# A minibinder against a BFD-like [2Fe-2S]-binding protein

Target sequence: MDELEQKARERAVIENLKPACLCNKIRKGTVLKAIQAGAKTFEQVGKRTGVGTGPCGGRRCGSLVRGMLGEPVVTCGDCGWPILSASSPQVCPRCEYARQES

Starting binder sequence: SREFERLASEMMDLQDRADNLMDRFERIERRLSRRERRRLRRLFRLLFRAIARLIRMMNEGGPSEREMRRIIRLQRRISRILDEIERELNS

The predicted pose of the binder on its target:
Amino acid sequence: MDELEQKARERAVIENLKPACLCNKIRKGTVLKAIQAGAKTFEQVGKRTGVGTGPCGGRRCGSLVRGMLGEPVVTCGDCGWPILSASSPQVCPRCEYARQES
Amino acid sequence: SREFERLASEMMDLQDRADNLMDRFERIERRLSRRERRRLRRLFRLLFRAIARLIRMMNEGGPSEREMRRIIRLQRRISRILDEIERELNS
Repeated sequence: MDELEQKARERAVIENLKPACLCNKIRKGTVLKAIQAGAKTFEQVGKRTGVGTGPCGGRRCGSLVRGMLGEPVVTCGDCGWPILSASSPQVCPRCEYARQES
Repeated sequence: SREFERLASEMMDLQDRADNLMDRFERIERRLSRRERRRLRRLFRLLFRAIARLIRMMNEGGPSEREMRRIIRLQRRISRILDEIERELNS
């Protein structure tokens, strides 16, 4: 296995492990499989995977799922984590906090 | 590799723990003294900067033994910061 193929596999691992919902610990790979099997709405994904059914309702970690379903998503300018771009934040909430001066 | 997958899984767990501690901090922040709030805010800033670096390293890094050792060291630092935050929240 060459280095490029190994690196591509490792990127796929990271992408599939990214949280789609922290409350229920649902990963991107699980969501991707549901979409490939025919889920077309956030509700259909939630019914098949559990995304958005926890206490948070998907508010904290649903951006990746909604992006996969076609909602506008950007990446955090500091760390690269996905965020919903409806109001055009430049960085994710964690990096926004890290930028604060005391 | 199996080791890389384990490191990626730990990165997700550290992020989860960080977010849970921030939620907890936000719930009690008004009851804390000014000194306690200031220290916790500083710790969270340090924590989130380290997490941002970890995410970048995992996304850009390869499976080299050197890069994996750097990731492990950063994860240990993040864990120590999380432990300190938890101790402050429990006091």

The target is a BFD-like [2Fe-2S]-binding domain-containing protein from a Deltaproteobacteria bacterium. Helix 1 of the 91-residue binder runs from target V13 and I14, past the P19 to R27 loop, to target R60 and R94. Helix 2 covers target C79, W81 and Y97.

All structures are computed, and every statement about binding rests on prediction rather than measurement. Each mutant is compared with the parent, the best design so far.

## The central helix faces

Q15L with D16S is predicted to bind more weakly. In the parent, binder Q15 hydrogen-bonds to target R94, which leucine cannot do, and binder D16 only grazes target L22 and K25. The mutant cannot be placed reliably, so the cause is uncertain.

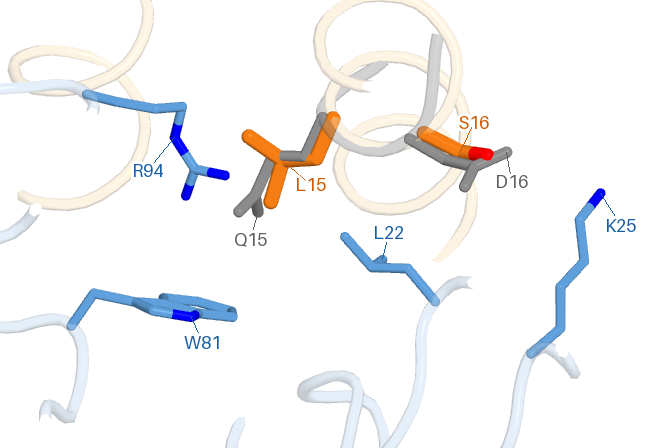
Q15L and D16S overlaid on the parent's pose near target L22, K25 and R94, with old side chains gray, new ones orange and target residues blue. In every panel, a dashed line is a polar contact in that particular model; the description keeps to bonds found in a majority of the models.

For D13E with F48Y, predicted binding is reduced. Binder D13 has no lasting partner, while F48 rests against target R94 and Y97. An added hydroxyl may suit that surface poorly, but there is no dependable model of the mutant to check.

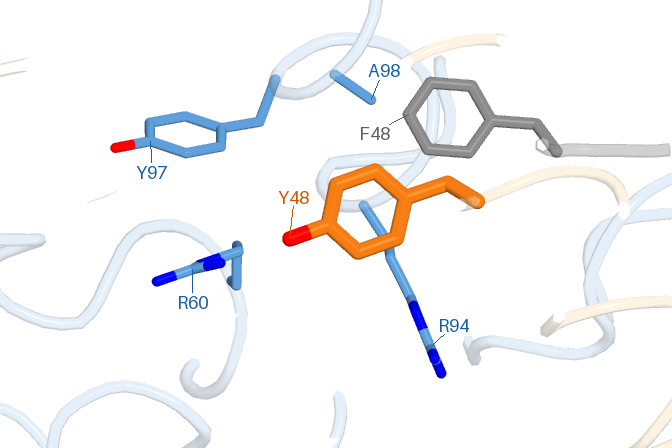
F48Y beside target R94, Y97 and A98.

A52L with N59R is expected to be a weaker binder. Both original residues skim target C79, and binder N59 also lies near target R11 and K18. Crowding or charge repulsion is plausible, though the mutant's position on the target is unresolved.

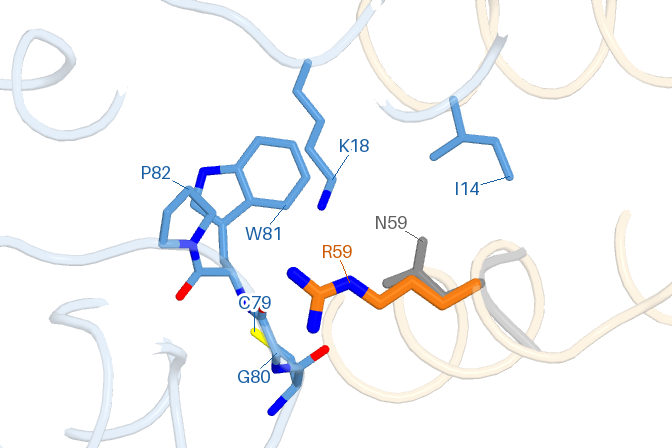
N59R overlaid on the parent's pose near target I14, K18 and C79.

Q15M with M22F is predicted to bind more tightly and becomes the parent. Binder M15 leaves target R94 to settle against L22 and W81, a nonpolar surface that probably suits a flexible, unbranched chain. Binder F22 keeps the contact with target Y97, and binder D16 now meets target L22 and forms a salt bridge with K25. Either substitution could be responsible.

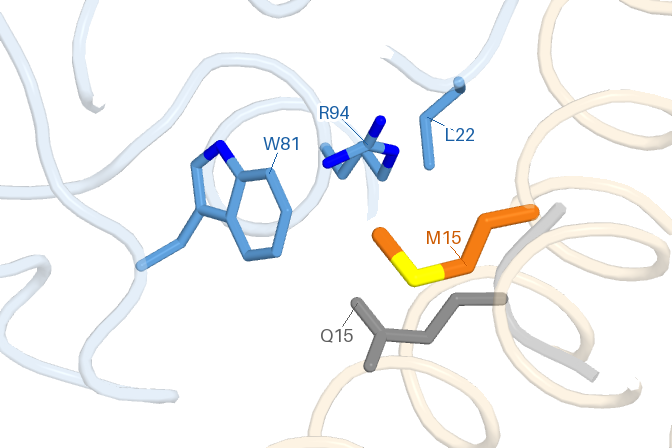
Q15M among target L22, W81 and R94.

## The target loops and the binder turn

M12F with G61E is predicted to impair binding severely. Binder M12 lies against target P19, L22, K25 and R27, while G61, in the turn after helix 2, brushes target I14. No trustworthy complex emerges to show what the ring or the acid does.

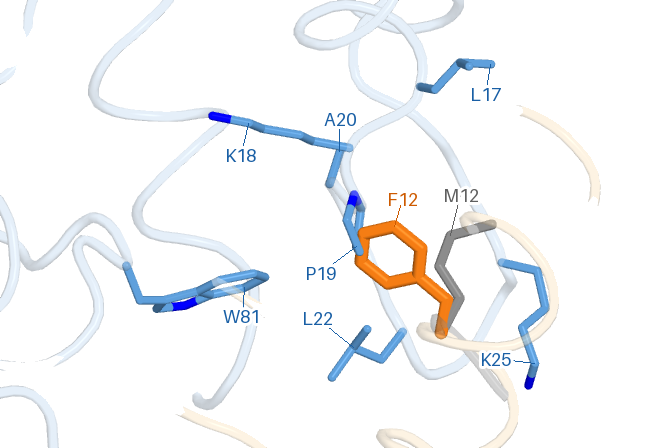
M12F overlaid on the parent's pose near target P19, L22 and K25.

With R49L, I55L, G61A and G62N together, predicted binding is greatly reduced. Leucine cannot reproduce binder R49's hydrogen bond to the backbone of target A98, and I55L reshapes a side chain resting on target C79 and W81. The glycines hardly engage the target, but replacing them could strain the turn. Without a reliable pose, these remain possibilities.

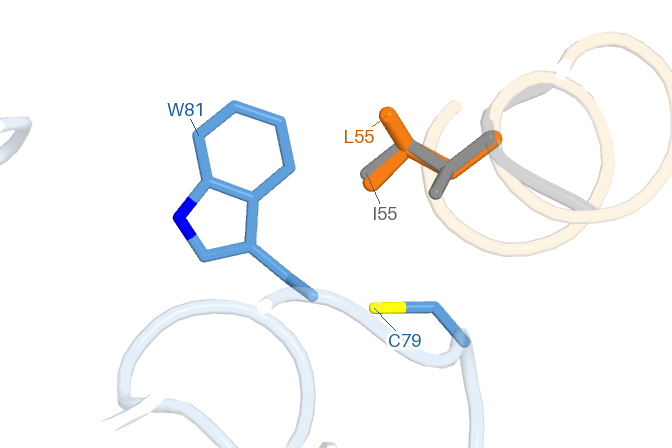
I55L overlaid on the parent's pose beside target C79 and W81.

The mutant carrying D16S, D23Y, I55Y and G61E is expected to be a stronger binder, and all four substitutions are kept. Binder S16 trades a salt bridge with target K25 for a hydrogen bond to the L22 backbone. Binder Y23 gives up a salt bridge with target R60 and lies on P55. The ring of binder Y55 spans target C79, G80 and W81, and binder E61 pairs with target R11. D16S and G61E both appeared in rejected mutants, so a combination's result need not apply to each member.

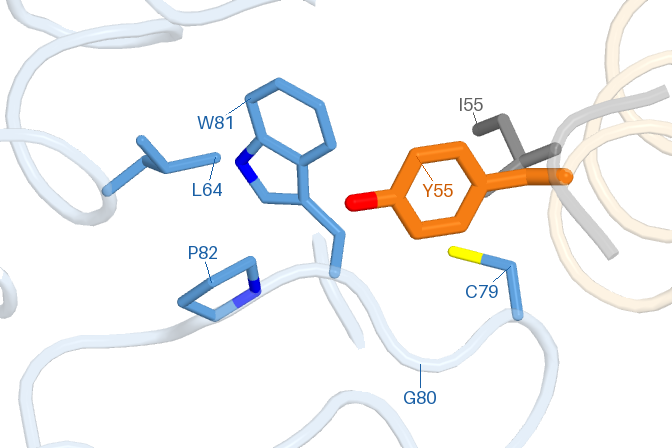
I55Y against target C79, G80 and W81.

M15L with S16E is predicted to bind much more weakly. Binder M15 covers target P19, L22 and W81, whereas the shorter, branched leucine scarcely reaches the first two. Binder E16 gains a salt bridge with target K25, but binder D19 loses its own with target R60. The new charge pair apparently cannot offset these losses.

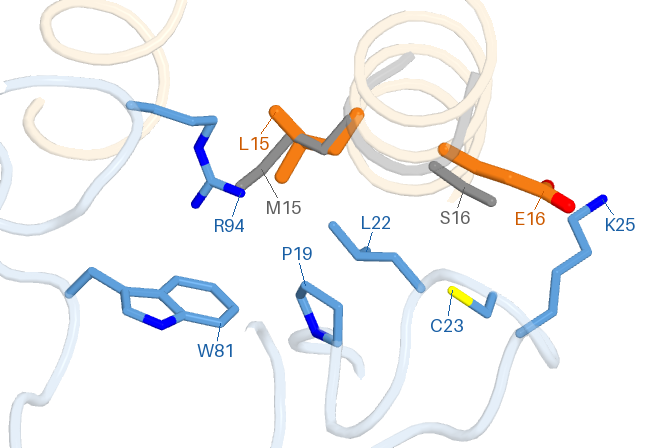
M15L and S16E near target P19, L22, K25 and W81.

Reverting two positions, Y55I and E61G, is predicted to impair binding. Isoleucine retains target C79 and W81 but misses G80, and glycine drops the salt bridge with target R11. This suggests that binder Y55, E61 or both contribute to the earlier gain.

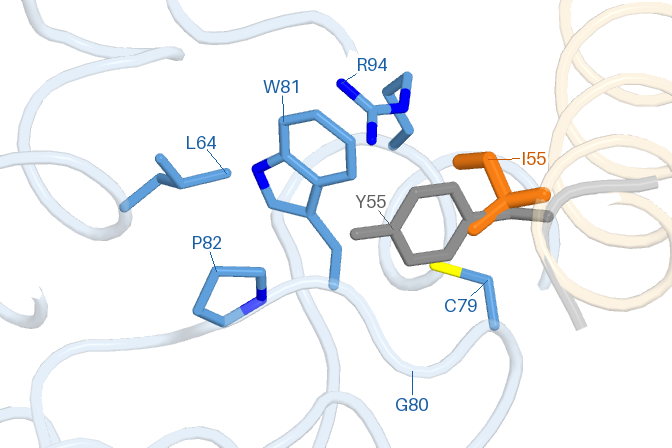
Y55I beside target C79, G80 and W81.

Combining E5I, Y23D, Y55H and R56K gives what is expected to be a far weaker binder. Binder I5 keeps target V13 and L17, and binder D23 forms salt bridges with target R59 and R60. Binder H55 bonds to the target C79 backbone but packs only against W81, and binder K56 loses arginine's bond to the target D78 backbone. Reduced coverage around C79 may outweigh the added charge pairs.

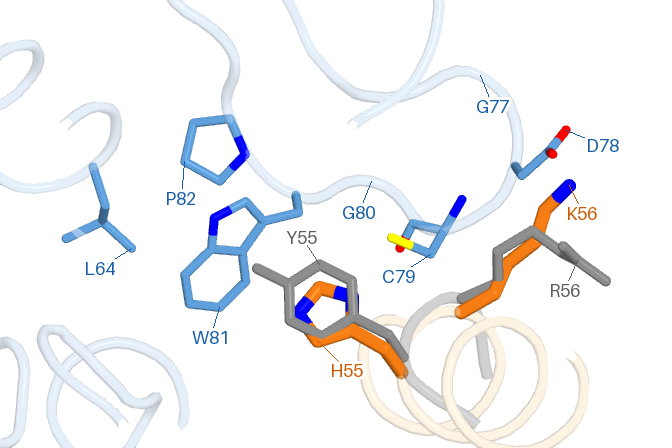
Y55H and R56K near target D78, C79 and W81.

For M12F with E29K, predicted binding is improved, and both carry forward. Binder F12 contacts the same target residues as methionine in this parent: P19, K25, I26 and R27. Its ring may fill that loop surface better, although binder position 29, off the interface before and after, could act indirectly. The earlier M12F mutant had a different parent and a different accompanying substitution.

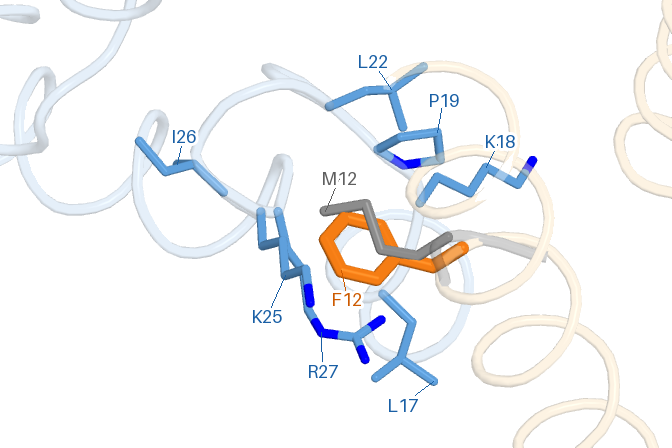
M12F against target P19, K25, I26 and R27.

## The interface edges

S9E with R56K leaves predicted binding essentially unchanged, so the parent stays. Binder E9 turns a glancing contact with target L17 into packing. Binder K56 still touches target C79 but lacks the bond to the D78 backbone. The effects may be small or may cancel.

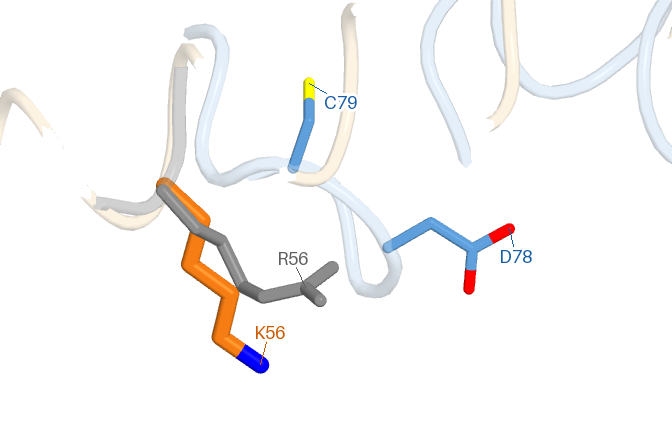
R56K beside target D78 and C79.

S16E with R56Y is predicted to bind far more weakly. Binder E16 pairs with target K25, while binder Y56 leaves target D78 and C79 for T75, P82 and the G80 backbone. The whole binder shifts, and its E5 loses target V13 and I14. New local contacts seem to come at the expense of the wider fit.

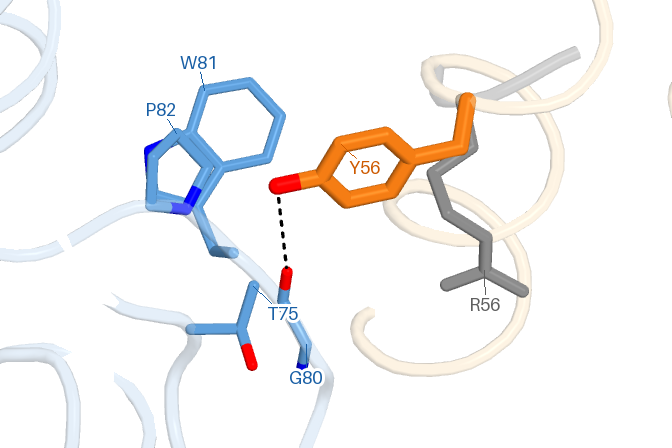
R56Y near target T75, G80 and P82, with the parent overlaid on the new pose.

F4L with I51E is predicted to improve binding, making this mutant the parent. Binder L4 meets target I14 as phenylalanine did, and binder position 51 has no persistent contact in either form, so the direct contacts do not explain the gain. Elsewhere, binder D19 and F22 engage target R94 and binder Y55 reaches target P19, while some packing is lost, including binder F44 on target Y97.

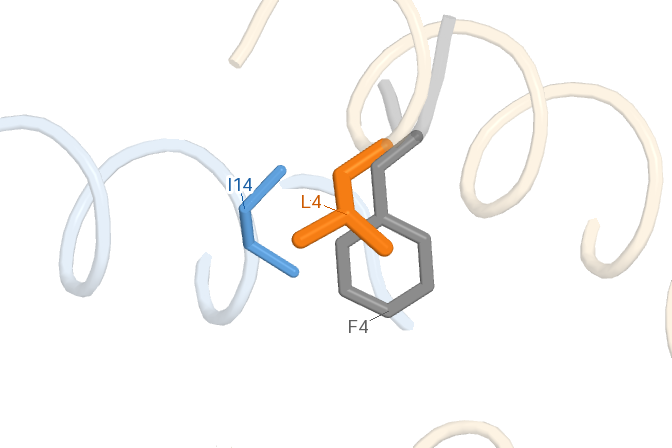
F4L next to target I14.

## The W81 patch and the arginine patch

Y55W with E61V is expected to be a much weaker binder. Tryptophan keeps tyrosine's partners and adds target K18, but valine loses the salt bridge with target R11. That loss is a plausible cause, consistent with the E61G mutant, though a poor fit of the larger ring cannot be excluded.

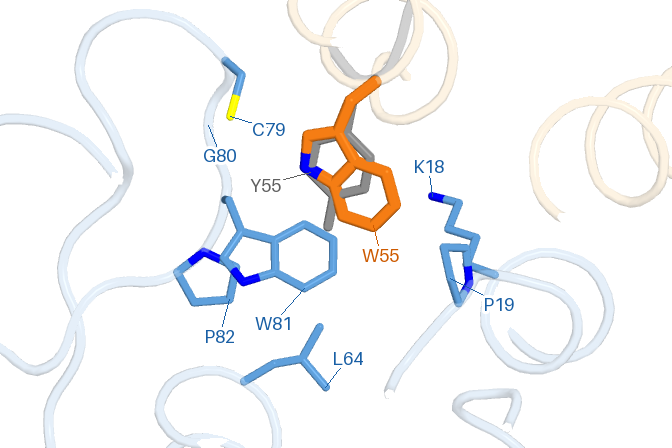
Y55W among target K18, P19, C79 and W81.

With D19E and Y23L, predicted binding is about the same, and neither is kept. Binder E19 loses a hydrogen bond to the target C23 backbone but pairs with R60 as well as R94. Binder L23 covers target P55 and C56 without tyrosine's hydrogen bond to R94. Preserving an acid and a nonpolar surface appears sufficient here.

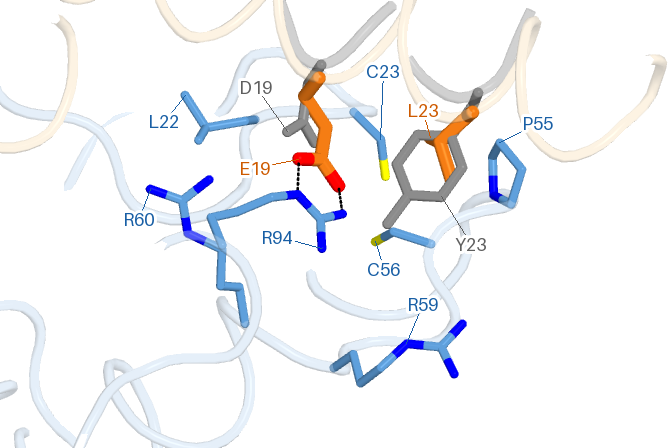
D19E and Y23L near target C23, P55, R60 and R94.

M15Y with Y55I is predicted to impair binding sharply. Binder Y15 retains target L22 but loses P19, and binder I55 touches only target C79, giving up P19, G80 and W81. Both changes reduce packing around the same proline, which may explain the size of the drop.

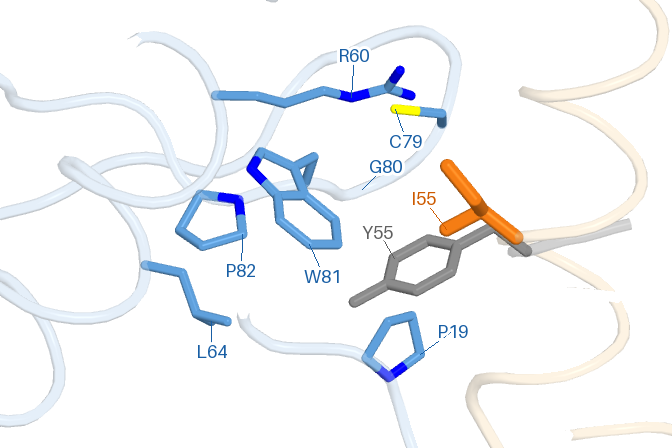
Y55I near target P19, C79, G80 and W81.

D19M with Y23D is predicted to bind more weakly. Binder M19 lies along target L22, R60 and R94 but loses aspartate's salt bridge and backbone hydrogen bond. Binder D23 pairs with target R60 while abandoning P55, C56 and R94. Swapping the acidic and nonpolar roles seems unfavorable, even though binder E51 now pairs with target R94.

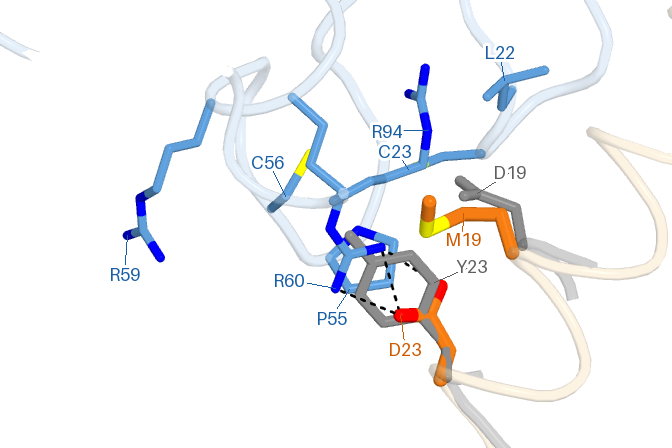
D19M and Y23D beside target P55, C56, R60 and R94.

## The P19 loop

For F12W with M15F, predicted binding is greatly reduced. Binder W12 leaves target K25, I26 and R27 for I14, L17, K18 and W81, while keeping P19. Binder F15 holds only target L22. The pose moves and the start of helix 1 changes partners, suggesting that the two larger side chains do not fit the parent's arrangement.

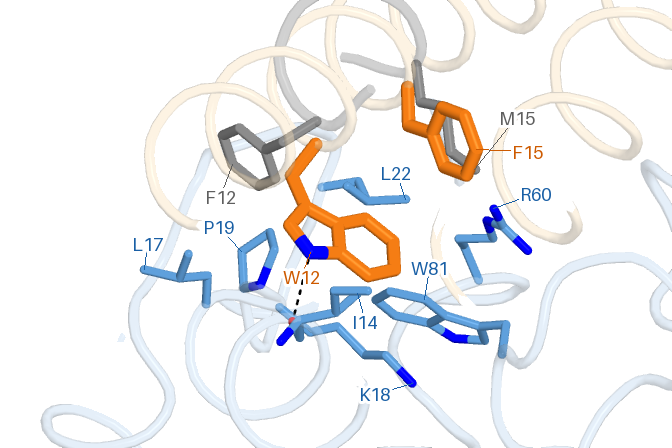
F12W and M15F among target I14, L17, P19, L22 and W81.

## The whole interface

The best design is the F4L, I51E mutant, which also inherits M12F, Q15M, D16S, M22F, D23Y, E29K, I55Y and G61E. It is predicted to bind much more tightly than the starting binder, and its interface is modelled with confidence.

Final binder sequence: SRELERLASEMFDLMSRADNLFYRFERIKRRLSRRERRRLRRLFRLLFRAEARLYRMMNEEGPSEREMRRIIRLQRRISRILDEIERELNS

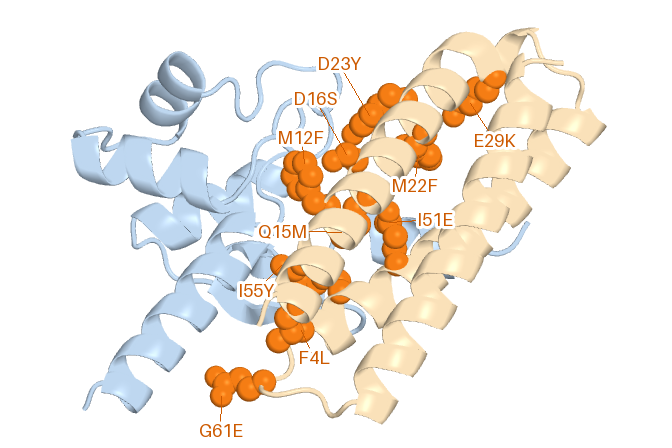
The final complex, with the target pale blue, the binder pale orange and side chains that differ from the start as orange spheres.

The predictions favor a closely fitted nonpolar center, although no substitution is tested alone. Binder F12 covers the target's P19 to R27 loop, flexible binder M15 reaches target P19 and L22, and binder Y55 spans target P19, C79, G80 and W81. On the flanks, binder L4 meets target I14, binder F22 and F48 lie on target R94 and Y97, and tyrosine or leucine at binder position 23 covers target P55 and C56.

The favored polar groups are acids at binder positions 19 and 61, facing target R94 and R11, and a small serine at 16 beside target K25. Binder R45, R49 and R56 supply hydrogen bonds to the target backbone. The predictions disfavor combinations that put leucine or an aromatic ring at binder position 15, glutamate at 16 or tryptophan at 12, or that replace Y55. Above all, they argue against adding salt bridges at the cost of the central packing.